Mutating an antibody Fv against a Microvirus nonstructural protein

The target is a nonstructural protein from Microvirus sp., or possibly one domain of it.

Target sequence: MQTKAGSLRQNKLLNEVKMQVKLYTIRDTVAGECGPVFTAKNDGVAIRQACLLLHDPSLDVSDYALYCLGTFETESMEFLEKTPYEIDIIIAYKAFSERMETVNAMNTYVKEVK

Starting design, numbered sequentially within each chain, whose residues are marked VH or VL below to distinguish them from the target's: VH: QVQLQESGPGLVAPSQSLSITCTVSGFSLTDSIVNWVRQPPGKGLEWLGMIVGEGLTHYNSALKSRLSISKDNSKSQVFLKMNSLHTDDTARYYCARAYRRPLDYWGQGTTVTVSS VL: DIVLTQSPASLSASVGETVTITCRASGNIRKSLAWYQQKQGKSPQLLVYYASKLADGVPSRFSGSGSGTQYSLKINSLQPDDFGSYYCQHSGLFYSTFGGGTKLEIK

Backbone model:
Amino acid sequence: MQTKAGSLRQNKLLNEVKMQVKLYTIRDTVAGECGPVFTAKNDGVAIRQACLLLHDPSLDVSDYALYCLGTFETESMEFLEKTPYEIDIIIAYKAFSERMETVNAMNTYVKEVK
Amino acid sequence: QVQLQESGPGLVAPSQSLSITCTVSGFSLTDSIVNWVRQPPGKGLEWLGMIVGEGLTHYNSALKSRLSISKDNSKSQVFLKMNSLHTDDTARYYCARAYRRPLDYWGQGTTVTVSS
Amino acid sequence: DIVLTQSPASLSASVGETVTITCRASGNIRKSLAWYQQKQGKSPQLLVYYASKLADGVPSRFSGSGSGTQYSLKINSLQPDDFGSYYCQHSGLFYSTFGGGTKLEIK
């Protein structure tokens, strides 16, 4: 029978196995090409990273799509949930862009007034 | 007010490592992209790499094996490390903020000399 | 990755003249091009972004133009303070690159 000490070691291993990262790419849907694979803790972080990279007046954000490619468990080195899915970034990008313009304008305003 | 300031070692021996700190103020590192750029004496600008938001990094492909960019949000600092230095790595090193891509604010730069 | 070819490498001109500096990209960069001025001993300063938009505080005698692979910076009515080096820059989604620079000297 397993002892409480053996049970504690199993719980520690289970906690370490729960360390997960998700893999993402940004696809240029016009060119049909994907950018480098990058990791993020979750979709929200990946969306923020994509918004930062796509915040560029030379780009049309509707030409790009964010994909989650899967989940990688760092201790077991296994891929979990390998079915890719698209993450809609358009609404998030609009909100991001408006927030960044507001923050940047406030920084400029404070500088000029002082 | 957006400001960036680089701090580095000045003189470094060949084959050693370079570490430079960029201290920022007036903007959030998690909502921004910070670039590293260098300029050898009398020469042009060379892009080294960037760090995006939560810590995603991209590097000049010719230098990627020797470069590492990281940050500490709590100290408002971005770090550049370059390994295996050559005398050709002698340059003024800049950090700069990207907003909608262009580099709208630059630090003053710090000169690093790689010499025996 | 995109390569920028900037020309001329150096240029001499008199106060009051108009000069044009060019930057050619190895592929279509969709106006993702910026221009910087660097005075001797100073950090670069943004002049133009998105090929043709002036940065805040930049005099209107500076203008950028171009599309596709061909871009230009024009400086009308040169002032003594305009001499120095000029660089074009392209930022792709995951990288950036600079042109080789143009040194503008006053005659």
């Amino acid at each position: 029978m397993q002892t409480k000490a053996g049970s504690l070691r199993q719980n520690k291993l289970l906690n370490e196995v729960k360390m997960q990262v998700k893999l993402y790419t940004i696809r240029d849907t016009v060119a049909g090409e994907c950018g480098p694979v990058f990791t993020a803790k979750n979709d929200g972080v990946a969306i923020r990273q994509a918004c930062l990279l796509l915040h560029d007046p030379s780009l049309d954000v509707s030409d790009y799509a964010l994909y989650c490619l899967g989940t990688f468990e760092t201790e077991s080195m296994e891929f979990l949930e390998k079915t890719p899915y698209e993450i809609d970034i358009i609404i998030a990008y609009k909100a991001f862009s408006e927030r960044m313009e507001t923050v940047n304008a406030m920084n400029t305003y404070v500088k000029e007034v002082k | 007010q957006v400001q960036l300031q680089e701090s580095g070692p000045g003189l470094v021996a060949p084959s050693q490592s370079l570490s430079i700190t960029c201290t920022v103020s007036g903007f959030s590192l998690t909502d921004s992209i910070v670039n590293w750029v260098r300029q050898p004496p009398g020469k042009g600008l060379e892009w080294l790499g960037m760090i995006v938001g939560e810590g995603l990094t991209h590097y000049n492909s010719a230098l990627k094996s020797r470069l590492s960019i990281s940050k500490d949000n709590s100290k408002s600092q971005v770090f550049l490390k370059m390994n295996s230095l050559h005398t050709d790595d002698t340059a003024r090193y800049y950090c700069a903020r990207a907003y909608r891509r262009p580099l709208d604010y630059w630090g003053q730069g710090t000169t690093v000399t790689v010499s025996s | 990755d995109i390569v920028l070819t900037q020309s001329p490498a150096s240029l001499s001109a008199s106060v009051g003249e108009t000069v044009t500096i060019t930057c050619r990209a190895s592929g279509n960069i969709r106006k993702s091009l910026a221009w910087y001025q660097q005075k001797q001993g100073k950090s670069p300063q943004l002049l133009v972004y998105y090929a043709s938009k002036l940065a805040d505080g930049v005099p209107s005698r500076f203008s950028g133009s171009g599309s596709g692979t061909q871009y230009s910076l024009k400086i009308n009515s040169l002032q003594p303070d305009d001499f120095g080096s000029y660089y074009c820059q392209h930022s792709g989604l995951f990288y950036s690159t600079f042109g080789g620079g143009t040194k503008l000297e006053i005659k």

All structures and outcomes here are computational predictions of the interface rather than measurements.

1. The first round combines VH glycine 55 to alanine (CDR-H2) with VH tyrosine 105 to tryptophan (CDR-H3), and the modeled complex is essentially unaffected. The alanine's backbone hydrogen-bonds to target Gln49 and the tryptophan reaches Asn107, but VH Tyr99 and VL Leu93 lose contact with Met100 and Leu54, respectively. Gains and losses may cancel, and neither mutation is kept.

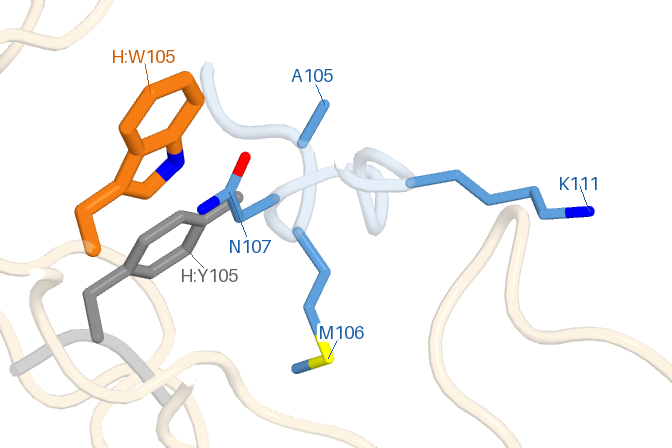
VH tyrosine 105 to tryptophan near target Met106, Asn107 and Lys111, with the old side chain gray, the new one orange and target residues blue. Each close-up shows one of several predicted models, with close polar atoms joined by dashes; a bond that most other predictions lack is treated as absent in the text.

2. Pairing VH histidine 58 to phenylalanine (CDR-H2) with VH arginine 100 to methionine (CDR-H3) gives a predicted improvement. Where the histidine only grazed target Pro36, the phenylalanine rests against Leu53. The methionine keeps the arginine's contacts with His55 and Pro57 while giving up a salt bridge to Glu101. Nonpolar packing plausibly outweighs that loss, though neither mutation can be credited alone. This becomes the best design so far.

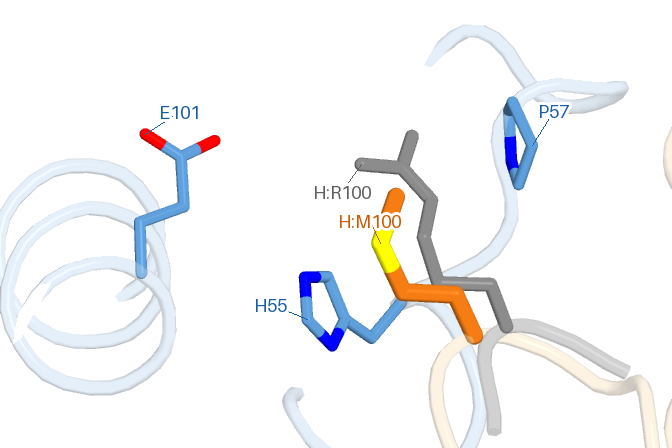
VH arginine 100 to methionine beside target His55, Pro57 and Glu101.

3. For VH threonine 30 to aspartate with VH aspartate 31 to glutamate, both in CDR-H1, the model expects binding to hold. VH residue 30 stays at the fringe of target Arg48 and Leu52, and the glutamate reproduces the aspartate's salt bridge to Arg99 and contact with Met100. The pair is set aside.

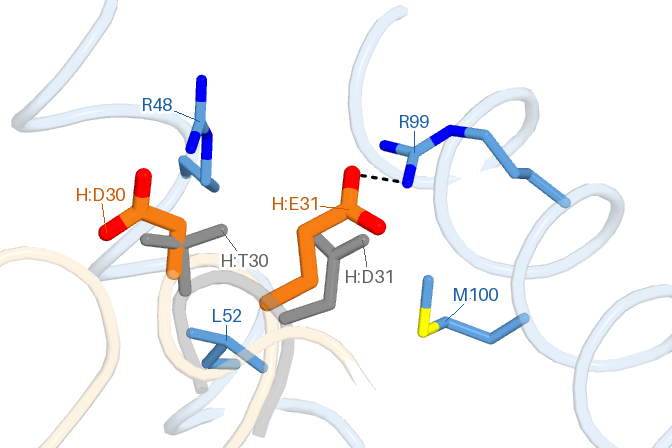
VH threonine 30 to aspartate and aspartate 31 to glutamate, with target Arg48, Leu52, Arg99 and Met100.

4. The computed binding call for VH glycine 55 to glutamate is a gain. The backbone here now hydrogen-bonds to target Gln49, as does that of VH Leu56, while VH Val52 loses its equivalent bond and VH Phe58 reaches Pro36. The loop may settle more favorably, but alanine formed the same bond in round 1 without a net benefit, so that bond is an incomplete explanation. The glutamate is carried forward.

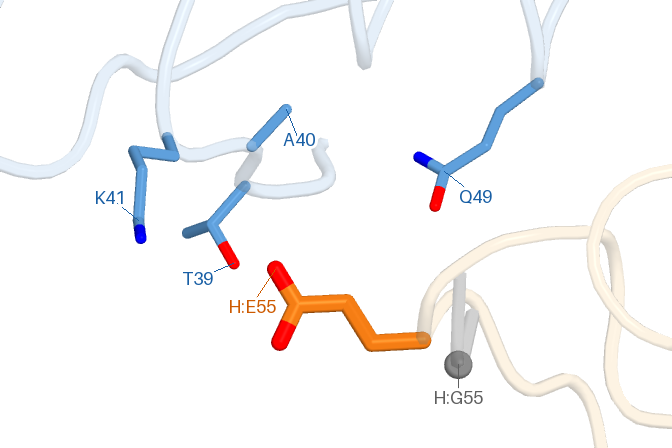
VH glycine 55 to glutamate near target Thr39, Lys41 and Gln49.

5. The predicted effect of VH methionine 100 to proline is weaker binding than in the best design so far. Proline retains target His55 but loses Pro57, and the pose shifts, separating VH Phe58 from Pro36 and breaking the salt bridge from VH Arg101 to Asp56. Its short, rigid ring probably cannot span a surface that both arginine and methionine cover. Methionine stays.

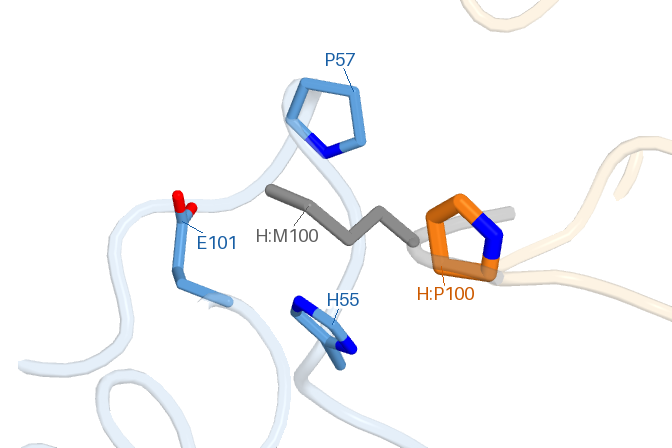
VH methionine 100 to proline beside target His55, Pro57 and Glu101.

6. With VH aspartate 104 to lysine in CDR-H3, predicted binding is steady. The aspartate hardly meets target Met106, whereas the longer lysine hydrogen-bonds to target Asn104. Such a peripheral bond may be worth little more than the bonds to water it replaces, and the mutation is dropped.

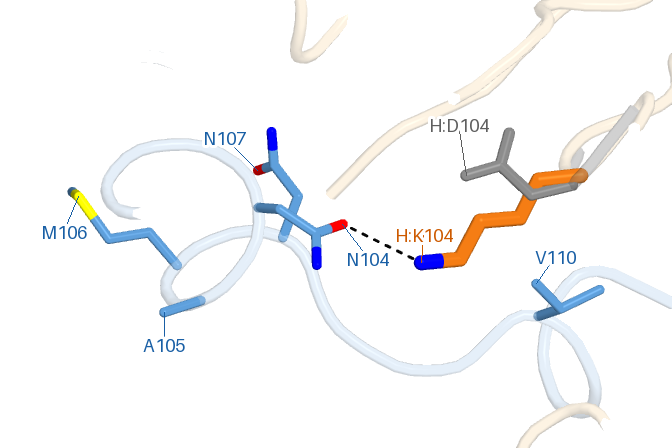
VH aspartate 104 to lysine near target Asn104, Met106 and Asn107.

7. When VH glycine 53 to isoleucine and VH glutamate 54 to leucine are modeled together in CDR-H2, the complex is greatly destabilized. No reliable placement emerges, so the new contacts are unknown. The glycine lay close to target Gln49 and Leu52, while the glutamate touched Val45, paired with Arg48 and bonded through its backbone to Gln49. Crowding, lost polar interactions or both could be responsible. Both mutations are discarded.

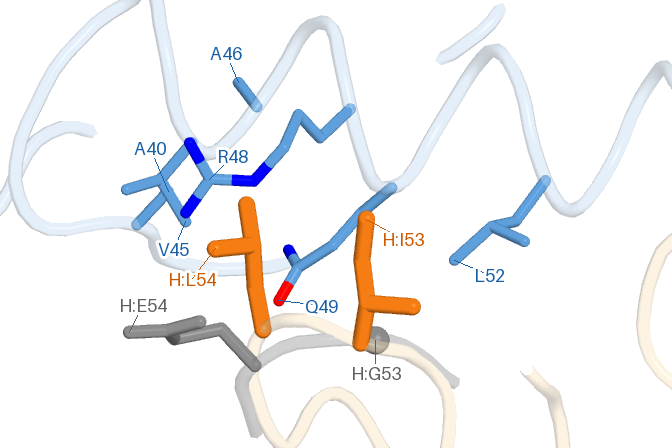
VH glycine 53 to isoleucine and glutamate 54 to leucine, laid onto the earlier pose near target Val45, Arg48, Gln49 and Leu52.

8. Taken alone, VH aspartate 31 to glutamate amounts to a neutral change in the prediction. As in round 3, either acid pairs with target Arg99 and lies against Met100, suggesting some tolerance for side-chain length. Aspartate remains.

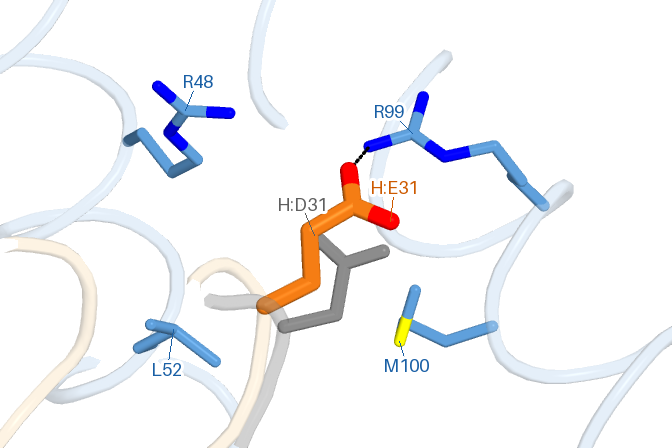
VH aspartate 31 to glutamate with target Arg99 and Met100.

9. For VL phenylalanine 94 to tyrosine in CDR-L3, the model expects binding to rise. The ring still covers target Gly35, Pro36 and Leu53, but no longer meets Ile26. The added hydroxyl makes no evident hydrogen bond to the target, so the contacts leave the gain unexplained. Tyrosine joins the best design so far.

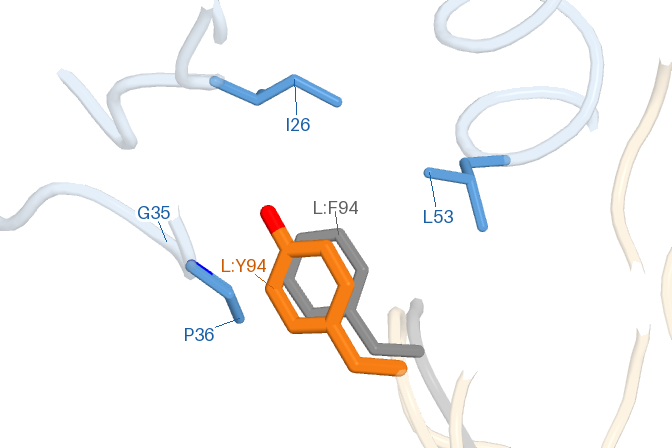
VL phenylalanine 94 to tyrosine among target Ile26, Gly35, Pro36 and Leu53.

10. The predicted call for VH glutamate 55 to glutamine with VH arginine 97 to alanine (CDR-H3) is a loss. Glutamine preserves the backbone bond to target Gln49. Alanine gives up the arginine's faint contacts with Asn104 and Asn107, and the salt bridge between VH Arg101 and Asp56 disappears. Either removed charge might matter, and neither mutation is retained.

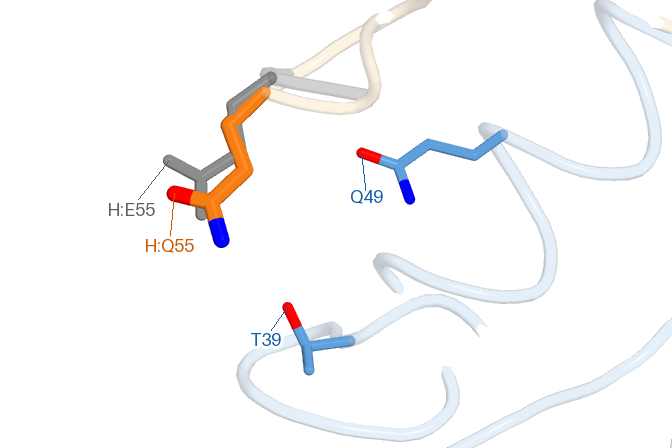
VH glutamate 55 to glutamine beside target Thr39 and Gln49.

11. VH glutamate 54 to histidine is expected to make binding neither stronger nor weaker. Histidine keeps the contact with target Val45 and the backbone bond to Gln49, but forgoes the salt bridge to Arg48. That bridge therefore seems dispensable, and its loss alone is unlikely to explain round 7. Glutamate stays.

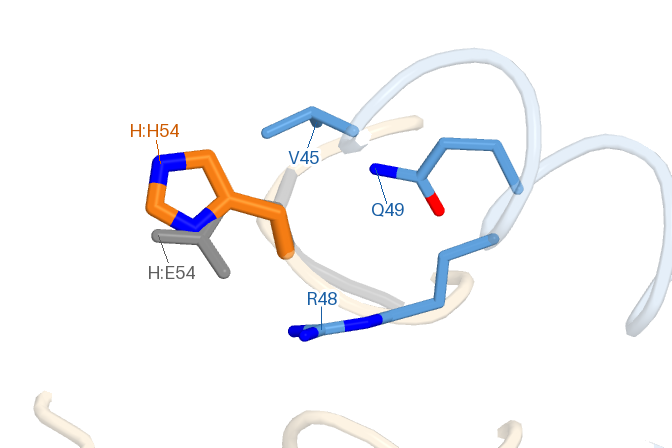
VH glutamate 54 to histidine beside target Val45, Arg48 and Gln49.

12. The modeled verdict on VL tyrosine 50 to isoleucine in CDR-L2 is steady binding. The smaller side chain holds target Pro57 but releases Ser58, while VL Leu93 picks up Leu59. Nonpolar contact with the proline appears sufficient without an aromatic ring. The mutation is not adopted.

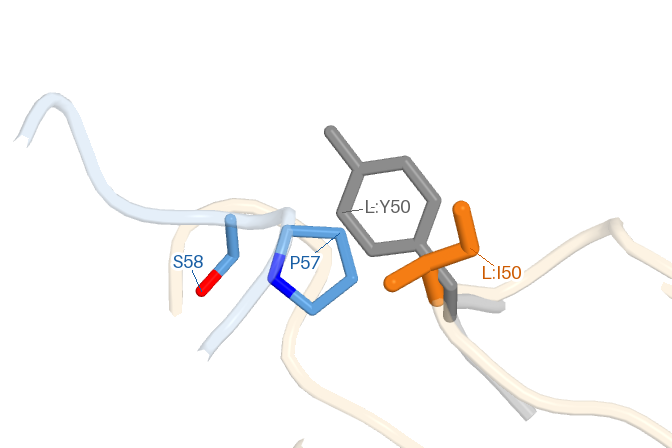
VL tyrosine 50 to isoleucine beside target Pro57 and Ser58.

13. Modeling VH arginine 97 to tyrosine leaves the complex about as stable as before. Marginal contacts with target Asn104 and Asn107 give way to one with Met100, and the backbone of VH Tyr99 bonds to His55. VH Arg101 loses both Leu53 and its salt bridge to Asp56, so breaking that bridge need not be costly, perhaps because the new bond compensates. Arginine is kept.

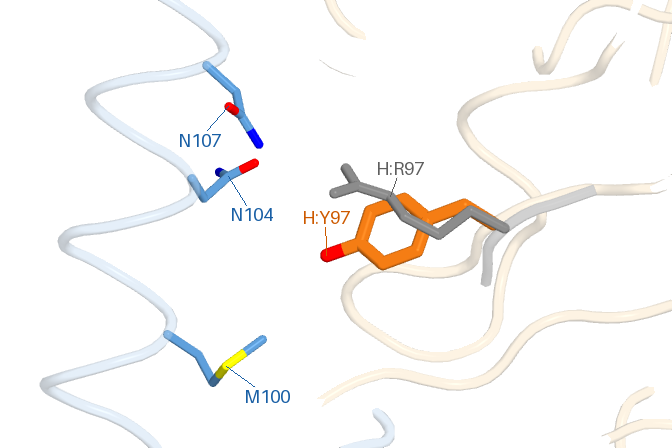
VH arginine 97 to tyrosine near target Met100, Asn104 and Asn107.

14. VH leucine 56 to serine in CDR-H2 is a predicted setback. The leucine nestles against target Phe38 and Gln49. Serine hydrogen-bonds to Gln49 but leaves Phe38, and VH Glu55 loses its own bond to Gln49. Although VL Leu93 gains Leu59, a small polar group seems a poor substitute for hydrophobic cover of the aromatic ring. Leucine remains.

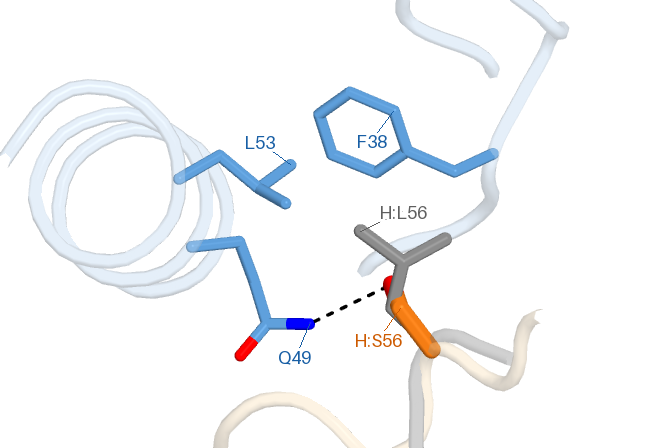
VH leucine 56 to serine with target Phe38, Gln49 and Leu53.

15. For VH isoleucine 33 to tyrosine in CDR-H1, the model expects binding to fall sharply. Tyrosine keeps the contact with target Leu52 and adds a hydrogen bond to its backbone, but the neighbors rearrange. VH Glu54 loses Val45, VH Arg101 loses Leu53, and the bond to Gln49 passes from VH Glu55 to VH Val52. Despite a new contact between VH Leu56 and Leu53, the ring is probably too bulky for this site. Isoleucine stays.

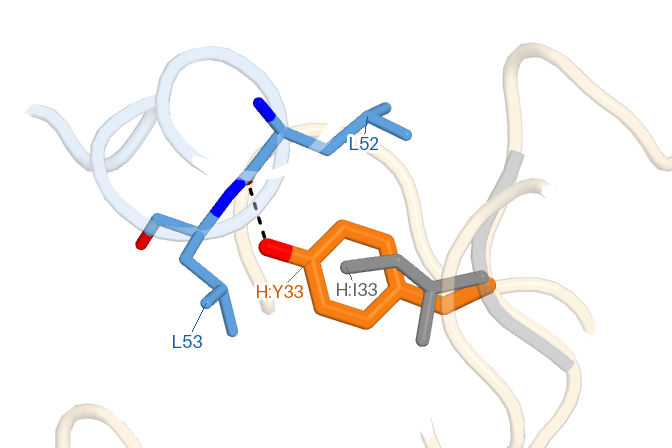
VH isoleucine 33 to tyrosine beside target Leu52 and Leu53.

The best design overall comes from round 9 and carries VH Glu55, VH Phe58, VH Met100 and VL Tyr94. Its interface is confidently modeled, and it is predicted to bind far better than the starting design.

Final sequence: VH: QVQLQESGPGLVAPSQSLSITCTVSGFSLTDSIVNWVRQPPGKGLEWLGMIVGEELTFYNSALKSRLSISKDNSKSQVFLKMNSLHTDDTARYYCARAYMRPLDYWGQGTTVTVSS VL: DIVLTQSPASLSASVGETVTITCRASGNIRKSLAWYQQKQGKSPQLLVYYASKLADGVPSRFSGSGSGTQYSLKINSLQPDDFGSYYCQHSGLYYSTFGGGTKLEIK

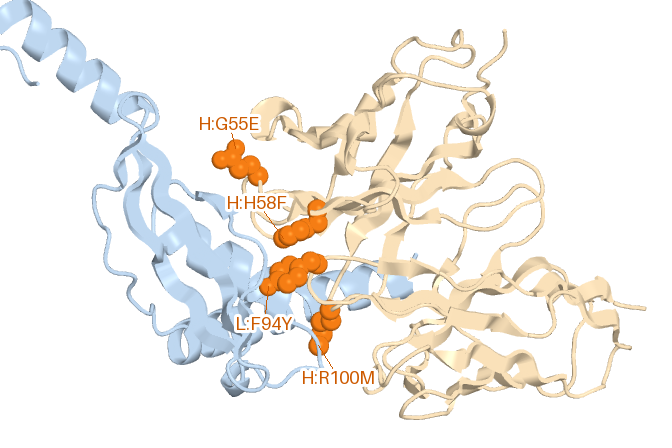
The final complex, with the target pale blue, the binder pale orange and side chains that differ from the start as orange spheres.

Against this target, the predictions favor nonpolar cover of the helical residues Leu52 and Leu53, supplied by a compact VH Ile33, VH Val52, VL Leu93 and the rings of VH Phe58 and VL Tyr94. They also favor a hydrophobic VH residue 56 against Phe38, and a long, flexible VH residue 100 spanning His55 and Pro57. The modeled polar anchors are the CDR-H2 backbone at Gln49, with glutamate preferred at VH 55, and VH Arg101 at Asp56, while the salt bridges to Arg48 and Glu101 appear expendable. The changes to avoid are tyrosine at VH 33, serine at VH 56, proline at VH 100, bulky hydrophobic residues at VH 53 and 54 together, and joint removal of the charges at VH 55 and 97. An extra hydrogen bond is not expected to repay disturbed packing.